Biochemist: The target is a Streptococcus phosphorylated carbohydrates phosphatase, and the site spans helices, loops and a strand.

Target sequence: MDTYDLPWNFDQTLEKVYELEARILARGVNLKKGAKNLLAFLEREGISIALATSSVESRARMILDSNGILSLFDHLVFAKDVKRSKPYPDIFLKACRDLNVLPENCLVLEDSEAGIEAAYRAGIPVICIPDLKIPAQSFLNKTEQVFQDLDAVRDYLECKKENQ

Starting antibody Fv: VH: EVQLQQSGAEIVRSGASVKLSCAASGFTLANLYVHWVKQRPEQGLEWIGWIFPRSGVAAYAPKFQGKATMTADTSSNTAYLQLSRLTSEDTAVYFCNGYRLYPSGELIDYWGQGTTLTVSS VL: DVLMTQTPLSLPVSLGDQASISCRSSQSLLLIDGNNELEWYLQKPGQSPKLLIYKASNRFSGVPDRFSGSGSGTDFTLKISRVEAEDLGVYYCFQTTQDPLTFGGGTKLEIK

Modelled complex:
């Protein structure tokens, strides 16, 4: 009964370690709407943030650095750091191991079918923020929540904090 | 009793707008994907779009962009379809469908009974 | 858009016959999780559609064993091993791999 009604546990969201795909933060070299505001909120709340991206390391670092957000990340995991790329869970599980946290205590933010599948296989709750392509329904069904943009994620988390 | 109860038949003048409702009872709509499907007389099924009620994220078929607006009110457990600038082409039965396949393997697939819309000149 | 083509458009049968309905997509429905995102629905006159098969071959709860789905990629088949009167109506395939989600044109299963 309750397994299919697995609402996002609002009380626990602020206690998770966040694992972010770089693509949700930037389009090309420019940040997406709400990226800085979300990262600032997470930092203010003392929430650990890891990067777990399929992007090439030099490109991901360049984008994050040029936008002044690279130092906000507590840990970085790139495609080169794992044997198998998304949709295999390797990159997210490596982030969990490096941070010494259980998958159920992490939260993935992703935009892609491969990323959602990777998080699902890792046993990590995932939130989808679609970009150019909305993932197929079957992948969205594996997510805790779907938000239009990063400002919506931040507003949601702020609402949760105010109600604690 | 689990059901999606759709609003009653509508006869509306050409050029007007209408808002159809789809109310869930016996289950929570907030975490299901709500699809809207159109069926013109003696014709096949046509997908309009889906909305995820908890967040309001929606996807529309290009044909219905600008024609249809989907919304949901989780507090009343109800999804809505608004159709604007009605023409005779909008005369049809409109179905709502709550759908989700959970990680447990449980599949939810509930259909409303359909709402008949007739657009008069 | 993914074009879904069903054949035949009309399928007259006698009760007890086997029936076979084809659905072909213009693009592969096989996604990176290994699933074919193809559903089959039955719509009886005056009723809403009812789900029969999801992910190409899985029977939805309560659907009789005489219904089976098969296929992968772009070519899918729904089979009914022994048609009963309650099986009459219009069958639709439906793809959920990408927007816009699309139905096939329908196959009317009728007595003759």
């Amino acid at each position: 009964m309750d397994t299919y009604d697995l609402p996002w546990n609002f009380d626990q969201t602020l206690e998770k370690v966040y694992e972010l795909e770089a693509r949700i933060l930037a389009r090309g070299v420019n940040l997406k709407k709400g990226a800085k505001n979300l990262l600032a909120f997470l930092e203010r709340e003392g929430i650990s943030i890891a990067l777990a991206t399929s992007s090439v390391e030099s490109r991901a670092r360049m984008i994050l650095d040029s936008n002044g957000i690279l130092s906000l990340f507590d840990h970085l995991v790139f495609a080169k750091d794992v044997k198998r790329s998304k949709p295999y869970p390797d990159i997210f599980l490596k982030a969990c191991r490096d941070l010494n946290v259980l998958p159920e205590n992490c939260l993935v933010l992703e935009d892609s079918e491969a990323g959602i599948e990777a998080a699902y296989r890792a046993g990590i709750p995932v939130i989808c923020i679609p970009d150019l392509k909305i993932p197929a329904q079957s992948f969205l069904n594996k997510t805790e929540q779907v938000f239009q943009d990063l400002d919506a994620v931040r507003d949601y988390l702020e609402c949760k904090k105010e109600n604690q | 009793e689990v059901q999606l109860q759709q609003s009653g038949a509508e006869i509306v003048r050409s050029g007007a707008s209408v808002k159809l409702s789809c109310a869930a009872s016996g289950f929570t709509l907030a975490n299901l994907y709500v699809h809207w499907v159109k069926q013109r007389p003696e014709q096949g099924l046509e997908w309009i779009g889906w909305i995820f009620p908890r967040s309001g994220v929606a996807a529309y078929a290009p044909k219905f962009q600008g024609k249809a607006t989907m919304t949901a009110d989780t507090s009343s457990n109800t999804a809505y379809l608004q159709l604007s600038r009605l023409t005779s082409e909008d005369t049809a039965v409109y179905f709502c469908n709550g759908y989700r396949l959970y990680p447990s393997g449980e599949l939810i697939d509930y259909w409303g009974q359909g709402t008949t819309l007739t657009v008069s000149s | 858009d993914v074009l879904m083509t069903q054949t035949p458009l009309s399928l007259p049968v006698s009760l007890g016959d086997q029936a076979s309905i084809s659905c072909r997509s213009s693009q592969s429905l096989l996604l990176i999780d290994g699933n074919n995102e193809l559903e089959w629905y039955l719509q009886k006159p005056g009723q809403s559609p009812k789900l029969l098969i999801y992910k190409a071959s899985n029977r939805f709860s309560g659907v009789p064993d005489r219904f089976s789905g098969s296929g992968s990629g772009t070519d899918f088949t729904l089979k009914i091993s022994r048609v009963e009167a309650e099986d009459l109506g219009v069958y639709y395939c439906f793809q959920t791999t990408q927007d816009p989600l699309t139905f096939g044109g329908g196959t009317k299963l009728e007595i003759k």

Structural biologist: Every structure and binding effect here is computed rather than measured. Numbering runs sequentially along each chain.

Biochemist: Light-chain Leu31 rests against target Phe139. Would swapping the starting design for p.Leu31Tyr improve our hit?

Structural biologist: No, a large predicted setback, with no reliable binding pose. The bigger, more polar ring may not fit beside that phenylalanine.

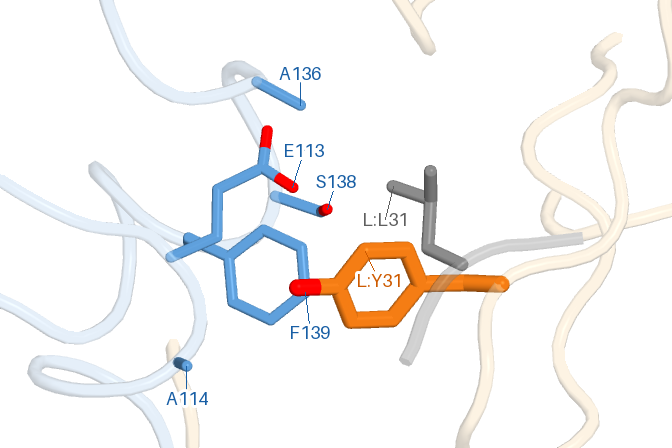
Light-chain p.Leu31Tyr near target Phe139, with the old side chain gray, the new orange and target residues blue. Throughout, dashed lines are the polar contacts of just the one model drawn; the discussion ignores those that don't recur across predictions.

Biochemist: Light-chain Ile32 touches target Pro87, Glu113, Ala114 and Phe139, while light-chain Asp33 salt-bridges target Lys142. Light-chain Asn36 and Thr97 make little or no contact. Can I order p.Ile32Phe, p.Asp33Asn, p.Asn36Asp and p.Thr97Leu together without losing binding?

Structural biologist: No, binding likely drops sharply, and the pose becomes uncertain. Losing the salt bridge could contribute, but no mutation is isolated.

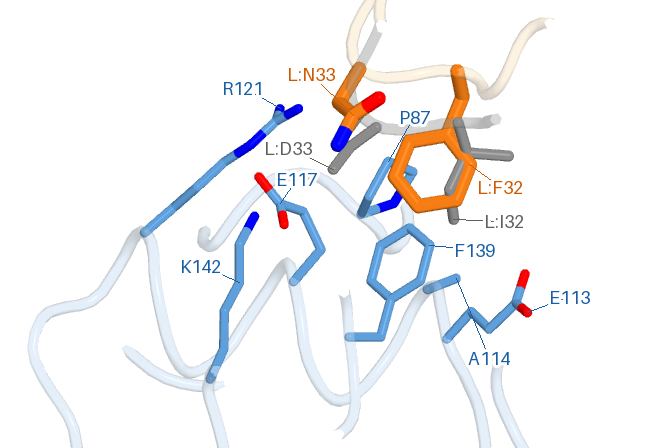
Light-chain p.Ile32Phe and p.Asp33Asn near target Pro87, Phe139 and Lys142.

Biochemist: Heavy-chain Trp50 covers target Ile134 and Leu140; heavy-chain Pro103 meets target Tyr120. Is p.Trp50Thr with p.Pro103Ile beneficial, detrimental or neutral?

Structural biologist: Strongly detrimental in the prediction, with no convincing placement. Threonine probably leaves the hydrophobic patch uncovered, and removing proline may loosen its loop.

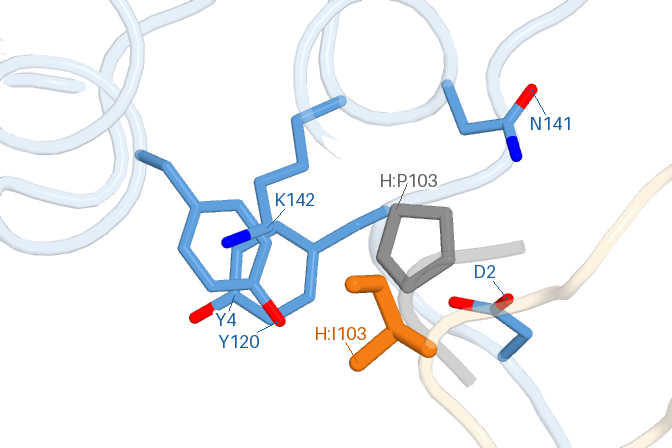
Heavy-chain p.Pro103Ile near target Tyr4 and Tyr120.

Biochemist: Heavy-chain Arg54 lies against target Gln145; heavy-chain Leu101 and light-chain Thr97 and Asp99 only graze the target. How does the mutant combining heavy-chain p.Arg54Leu and p.Leu101Ile with light-chain p.Thr97Leu and p.Asp99Thr compare with the running best?

Structural biologist: It is predicted to bind far worse. Without a trustworthy pose, contacts cannot explain why.

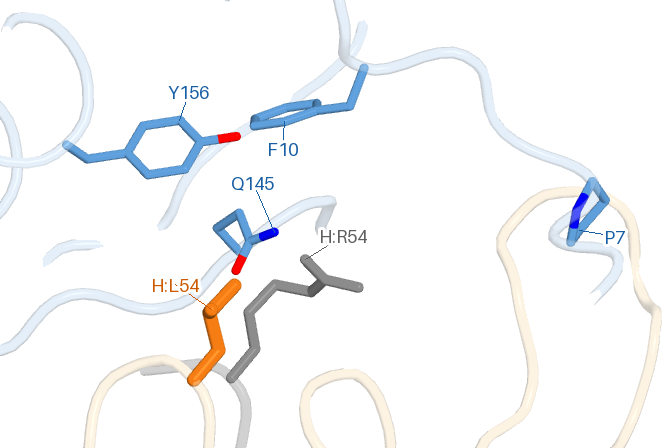
Heavy-chain p.Arg54Leu near target Gln145 and Tyr156.

Biochemist: Heavy-chain Arg100 hydrogen-bonds to the backbone of target Thr143. Would you expect p.Arg100Glu to destabilise the complex?

Structural biologist: Yes, likely severely, leaving no clear pose. Glutamate cannot donate that bond, and reversing the charge may also hurt.

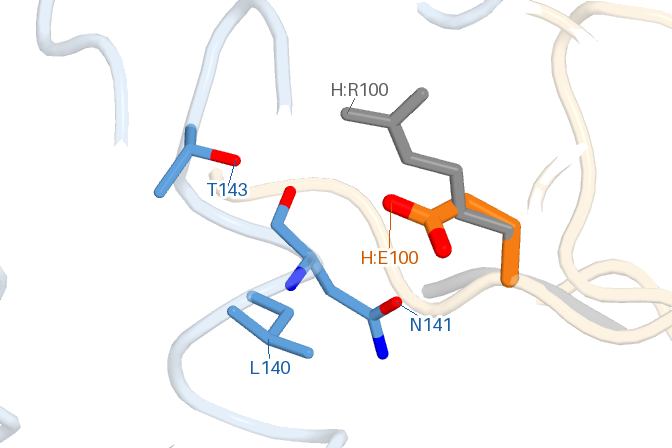
Heavy-chain p.Arg100Glu near target Asn141 and Thr143.

Biochemist: Heavy-chain Gly26 makes no lasting contact, and heavy-chain Leu101 brushes target Asn141. Would p.Gly26Leu with p.Leu101Asn improve our hit?

Structural biologist: Yes, a predicted improvement, and this mutant becomes the running best. The heavy-chain Asn101 backbone hydrogen-bonds to target Asn141, plausibly helping. Heavy-chain Trp50 also reaches target Gln137, though heavy-chain Tyr33 loses its bond to the target Leu140 backbone.

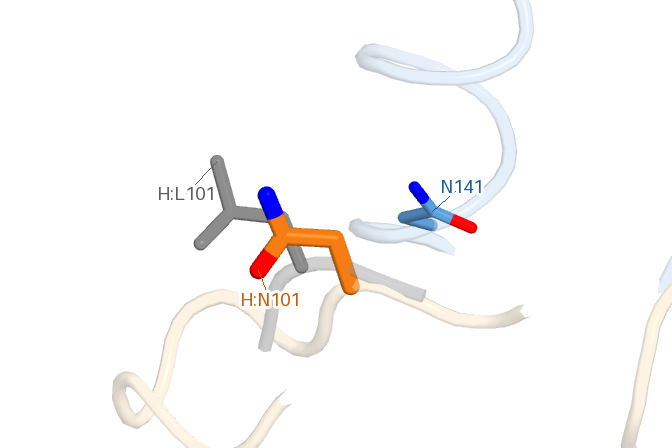
Heavy-chain p.Leu101Asn beside target Asn141.

Biochemist: Heavy-chain Trp50 now touches target Ile134, Gln137 and Leu140, and heavy-chain Ala59 skims that isoleucine. Can I order p.Trp50His with p.Ala59Leu without losing binding?

Structural biologist: No, binding likely falls steeply, with the pose unresolved. Histidine may offer too little hydrophobic surface, or leucine may crowd it.

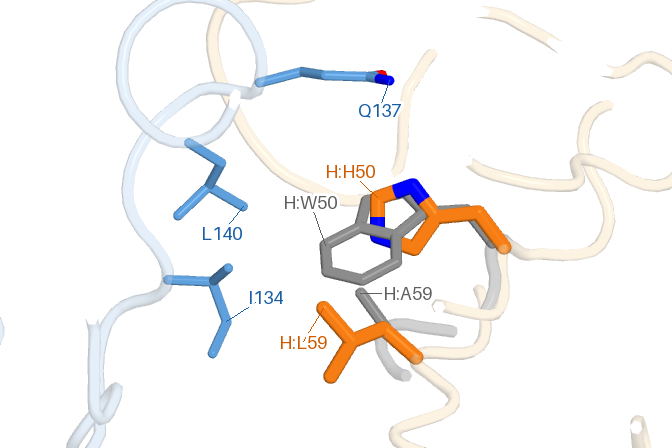
Heavy-chain p.Trp50His and p.Ala59Leu near target Ile134, Gln137 and Leu140.

Biochemist: Heavy-chain Val57 lies along target Val146, Phe147 and Gln148; light-chain Thr97 grazes target Glu113 and Ala136. Choose a label for heavy-chain p.Val57Ile with light-chain p.Thr97Leu.

Structural biologist: Highly detrimental, by prediction, with no dependable pose. Either larger side chain could crowd the interface. Every mutant so far carrying that leucine fares badly, though always alongside other mutations.

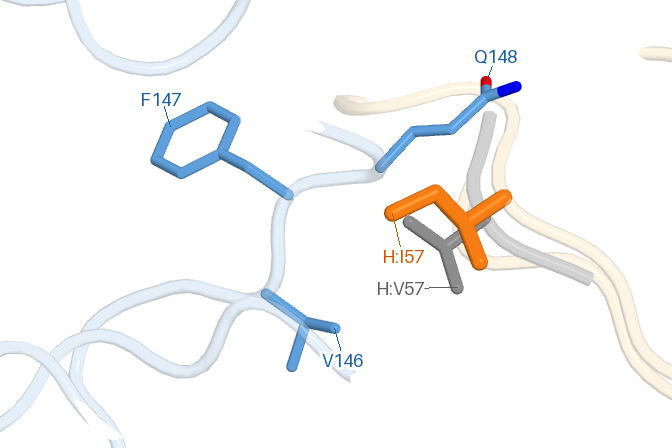
Heavy-chain p.Val57Ile near target Val146, Phe147 and Gln148.

Biochemist: Heavy-chain Tyr33 touches target Gln137 and Leu140, heavy-chain Arg54 grazes target Gln145, and heavy-chain Tyr102 meets target Pro7. Light-chain Ile32 keeps its earlier packing, and its backbone bonds to target Arg121. How does the mutant with heavy-chain p.Tyr33Phe, p.Arg54Phe and p.Tyr102Phe plus light-chain p.Ile32Pro fare against the running best?

Structural biologist: Better; predicted binding improves, and all four carry forward. Heavy-chain Phe33 keeps the same partners, heavy-chain Phe54 lies against target Gln145, Phe147 and Tyr156, and heavy-chain Phe102 against target Leu6, Pro7 and Trp8. Light-chain Pro32 meets target Pro87, Glu117 and Arg121. Nonpolar rings probably suit those largely hydrophobic patches, but the credit belongs to the set.

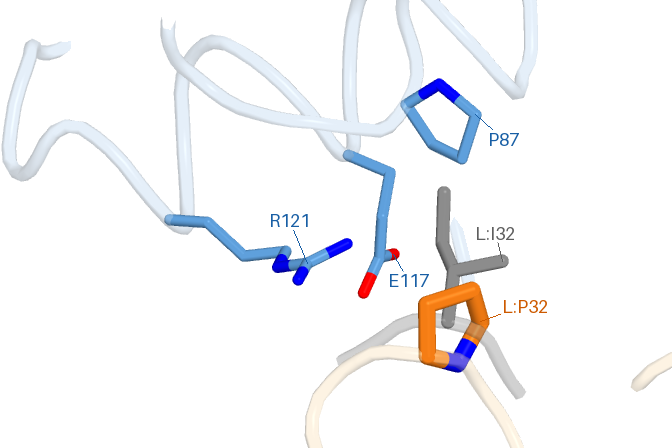
Light-chain p.Ile32Pro near target Pro87, Glu117 and Arg121.

Biochemist: Heavy-chain Phe54 occupies the aromatic patch at target Phe147 and Tyr156, and heavy-chain Ile108 brushes target Leu6. Light-chain Glu37 touches target Ser138, to which light-chain Thr96 hydrogen-bonds. Would heavy-chain p.Phe54Asn and p.Ile108Trp with light-chain p.Glu37Phe and p.Thr96Trp destabilise the complex?

Structural biologist: Yes, it is likely destabilised. Heavy-chain Asn54 trades aromatic packing for a hydrogen bond to target Gln145. Light-chain Trp96 keeps only the backbone-to-backbone hydrogen bond with target Ser138, which light-chain Phe37 still touches. These losses may outweigh new packing, such as heavy-chain Trp108 against target Tyr4.

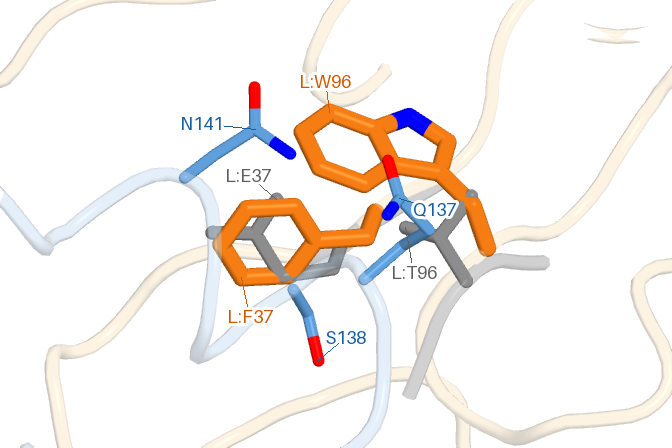
Light-chain p.Thr96Trp and p.Glu37Phe near target Gln137, Ser138 and Asn141.

Biochemist: Heavy-chain Leu26 has no regular partner, while heavy-chain Phe102 touches target Leu6, Pro7 and Trp8. Would p.Leu26Arg with p.Phe102Tyr improve on the running best?

Structural biologist: No, a predicted setback. The arginine finds no partner either, and the tyrosine retains only target Pro7. Its hydroxyl may suit this greasy patch poorly, though the added charge could also matter.

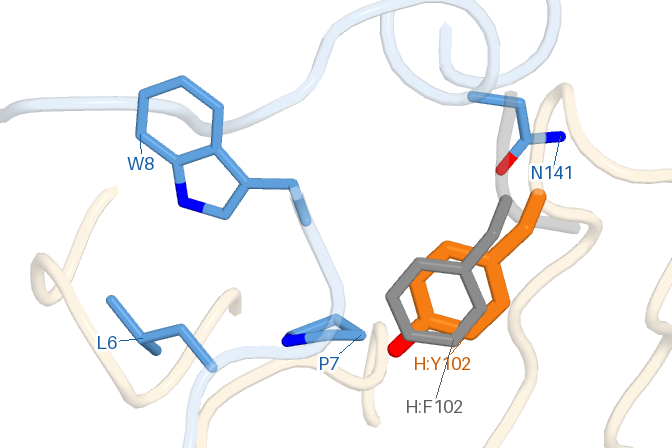
Heavy-chain p.Phe102Tyr near target Leu6, Pro7 and Trp8.

Biochemist: Can I revert that noncontacting heavy-chain leucine alone, p.Leu26Gly, without losing binding?

Structural biologist: Yes, predicted binding holds steady; the running best keeps leucine. Glycine makes no lasting contact either, suggesting that heavy-chain p.Leu101Asn drives the gain from their earlier pairing.

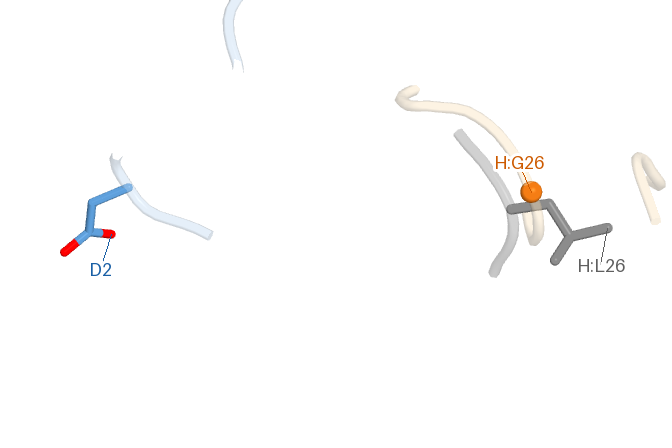
Heavy-chain p.Leu26Gly with target Asp2.

Biochemist: Heavy-chain Phe33 touches target Gln137 and Leu140. Light-chain Asp33 salt-bridges target Lys142 but sits near like-charged target Glu117. Which label fits heavy-chain p.Phe33Leu with light-chain p.Asp33Tyr?

Structural biologist: Detrimental, with a large predicted loss. The pose shifts, and the leucine merely skims target Gln137 and Asn141. The tyrosine contacts target Pro87, Ala114, Glu117 and Phe139, apparently without making up for the lost salt bridge and heavy-chain ring.

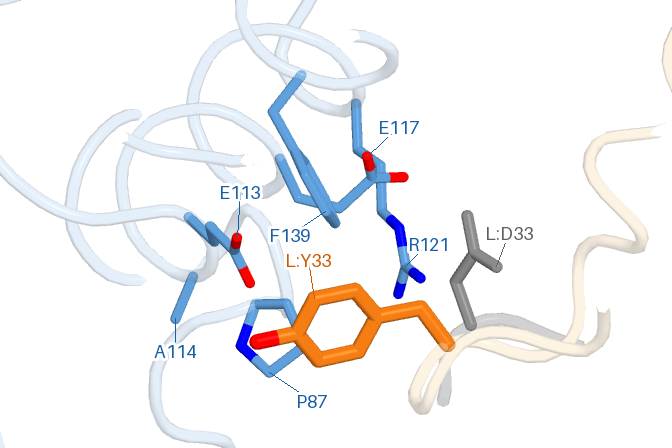
Light-chain p.Asp33Tyr near target Pro87, Ala114, Glu117 and Phe139.

Biochemist: Heavy-chain Ser55 bonds to the target Val146 backbone, heavy-chain Val57 packs alongside, and heavy-chain Leu26 remains free. Light-chain Leu31 touches target Phe139. I'm deciding whether to order heavy-chain p.Leu26Glu, p.Ser55Tyr and p.Val57His with light-chain p.Leu31Trp. Does this mutant bind the target better or worse than the running best?

Structural biologist: Much worse; predicted binding plunges, and no credible pose emerges. Bulky rings probably overfill places where smaller residues fit closely.

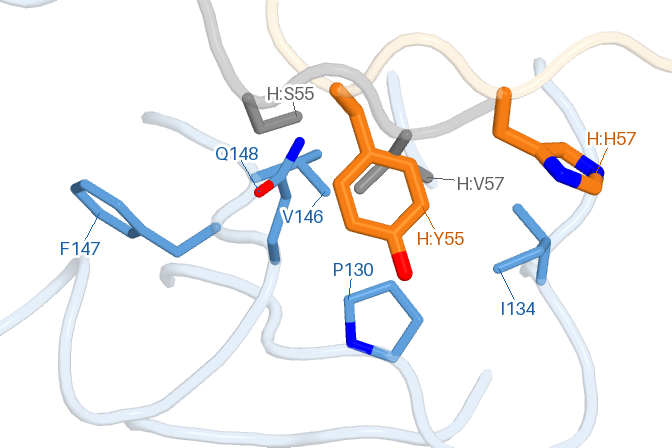
Heavy-chain p.Ser55Tyr and p.Val57His near target Ile134, Val146 and Phe147.

Biochemist: Light-chain Asp99 scarcely reaches target Ile134 and Ala136. Would you expect p.Asp99Asn to destabilise the complex?

Structural biologist: No, it is likely stabilised, and this becomes the running best. Asparagine hydrogen-bonds to the target Ile134 backbone and nestles against target Ala136. Its amide can donate to a backbone carbonyl, unlike aspartate, which probably explains the gain. Elsewhere, heavy-chain Phe102 loses contact with target Pro7.

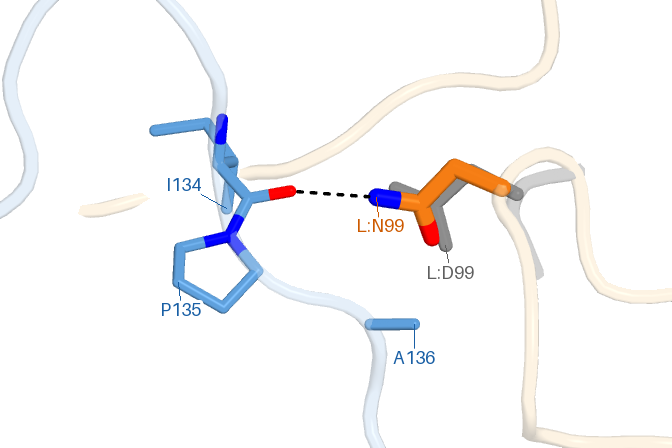
Light-chain p.Asp99Asn near target Ile134, Pro135 and Ala136.

Biochemist: Heavy-chain Phe33 and His35 engage target Gln137 by packing and hydrogen bonding, respectively. Heavy-chain Asn101 touches target Asn141, which heavy-chain Phe102 grazes. Would p.Phe33Asn, p.His35Asn, p.Asn101Gln and p.Phe102Tyr together improve our hit?

Structural biologist: No, a major predicted setback. Heavy-chain Asn35 preserves the hydrogen bond, but the other new residues hardly reach the target. Lost ring packing at heavy-chain position 33 is a plausible contributor.

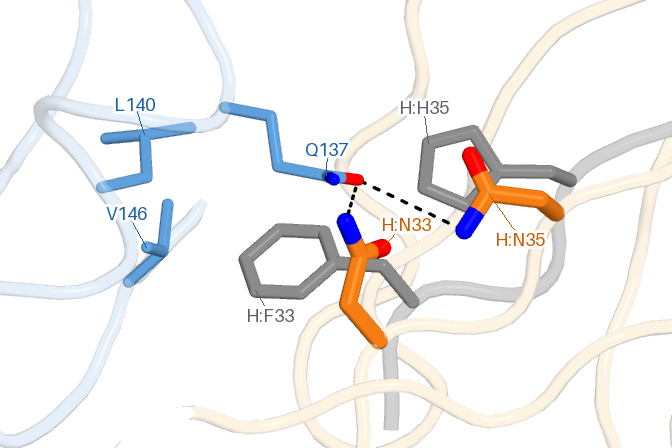
Heavy-chain p.Phe33Asn and p.His35Asn near target Gln137 and Leu140.

Biochemist: Heavy-chain Phe102 brushes target Asn141, and light-chain Leu31 still meets target Phe139. Can I order heavy-chain p.Phe102Ile with light-chain p.Leu31Pro without losing binding?

Structural biologist: No, binding likely drops greatly. The isoleucine makes only glancing contact, and the proline loses target Phe139. Light-chain Pro32 also loses target Pro87, and light-chain Thr96 a bond to target Ser138, suggesting a distorted light-chain surface.

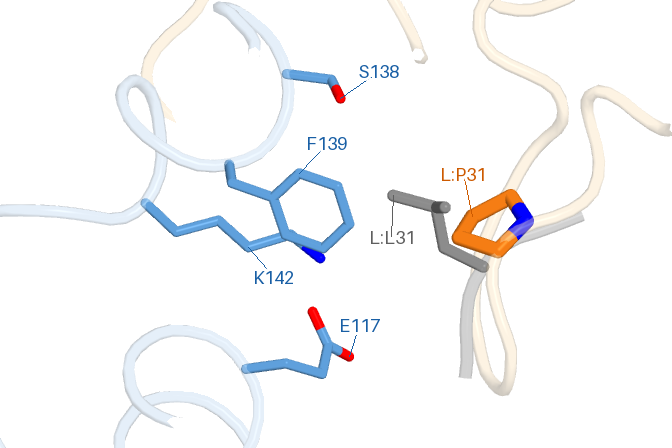
Light-chain p.Leu31Pro near target Ser138 and Phe139.

Biochemist: Which design is best overall?

Structural biologist: The one carrying heavy-chain p.Gly26Leu, p.Tyr33Phe, p.Arg54Phe, p.Leu101Asn and p.Tyr102Phe, with light-chain p.Ile32Pro and p.Asp99Asn. It is predicted to bind far better than the start, with a confidently modelled interface.

Final sequence: VH: EVQLQQSGAEIVRSGASVKLSCAASLFTLANLFVHWVKQRPEQGLEWIGWIFPFSGVAAYAPKFQGKATMTADTSSNTAYLQLSRLTSEDTAVYFCNGYRNFPSGELIDYWGQGTTLTVSS VL: DVLMTQTPLSLPVSLGDQASISCRSSQSLLLPDGNNELEWYLQKPGQSPKLLIYKASNRFSGVPDRFSGSGSGTDFTLKISRVEAEDLGVYYCFQTTQNPLTFGGGTKLEIK

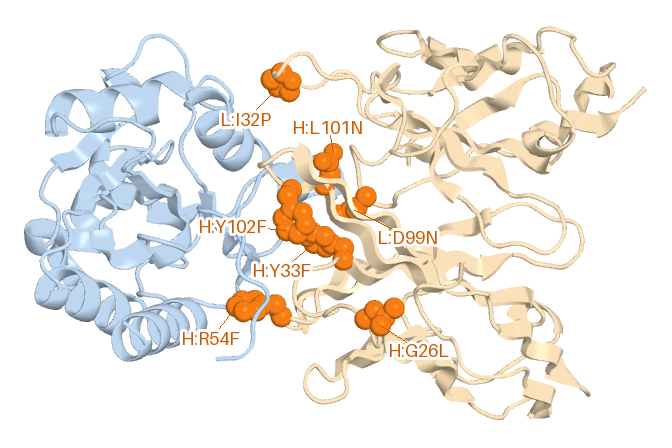
The final complex, target pale blue and binder pale orange, with side chains that differ from the start as orange spheres.

Biochemist: What does this target want from a binder?

Structural biologist: The predictions favor aromatic cover: heavy-chain Phe33 and Trp50 over target Ile134, Gln137 and Leu140, and heavy-chain Phe52 and Phe54 along the target strand from Gln145 to Phe147. Compact heavy-chain Ser55 and Val57 fit beside that strand, while light-chain Leu31 suits target Phe139, with light-chain Pro32 packing nearby.

They also favor hydrogen-bond donors facing the target backbone, notably heavy-chain Arg100 and light-chain Asn99. Other polar pairings join heavy-chain His35 and Asn101 to target Gln137 and Asn141, and light-chain Asp33 and Thr96 to target Lys142 and Ser138, respectively.

They disfavor acids at heavy-chain 100 or light-chain 99, and tyrosine at light-chain 31. Less certainly, since the evidence comes from combined mutations, they argue against shrinking heavy-chain 33 or 50, enlarging heavy-chain 55 or 57 or light-chain 96 or 97, and giving up the salt bridge.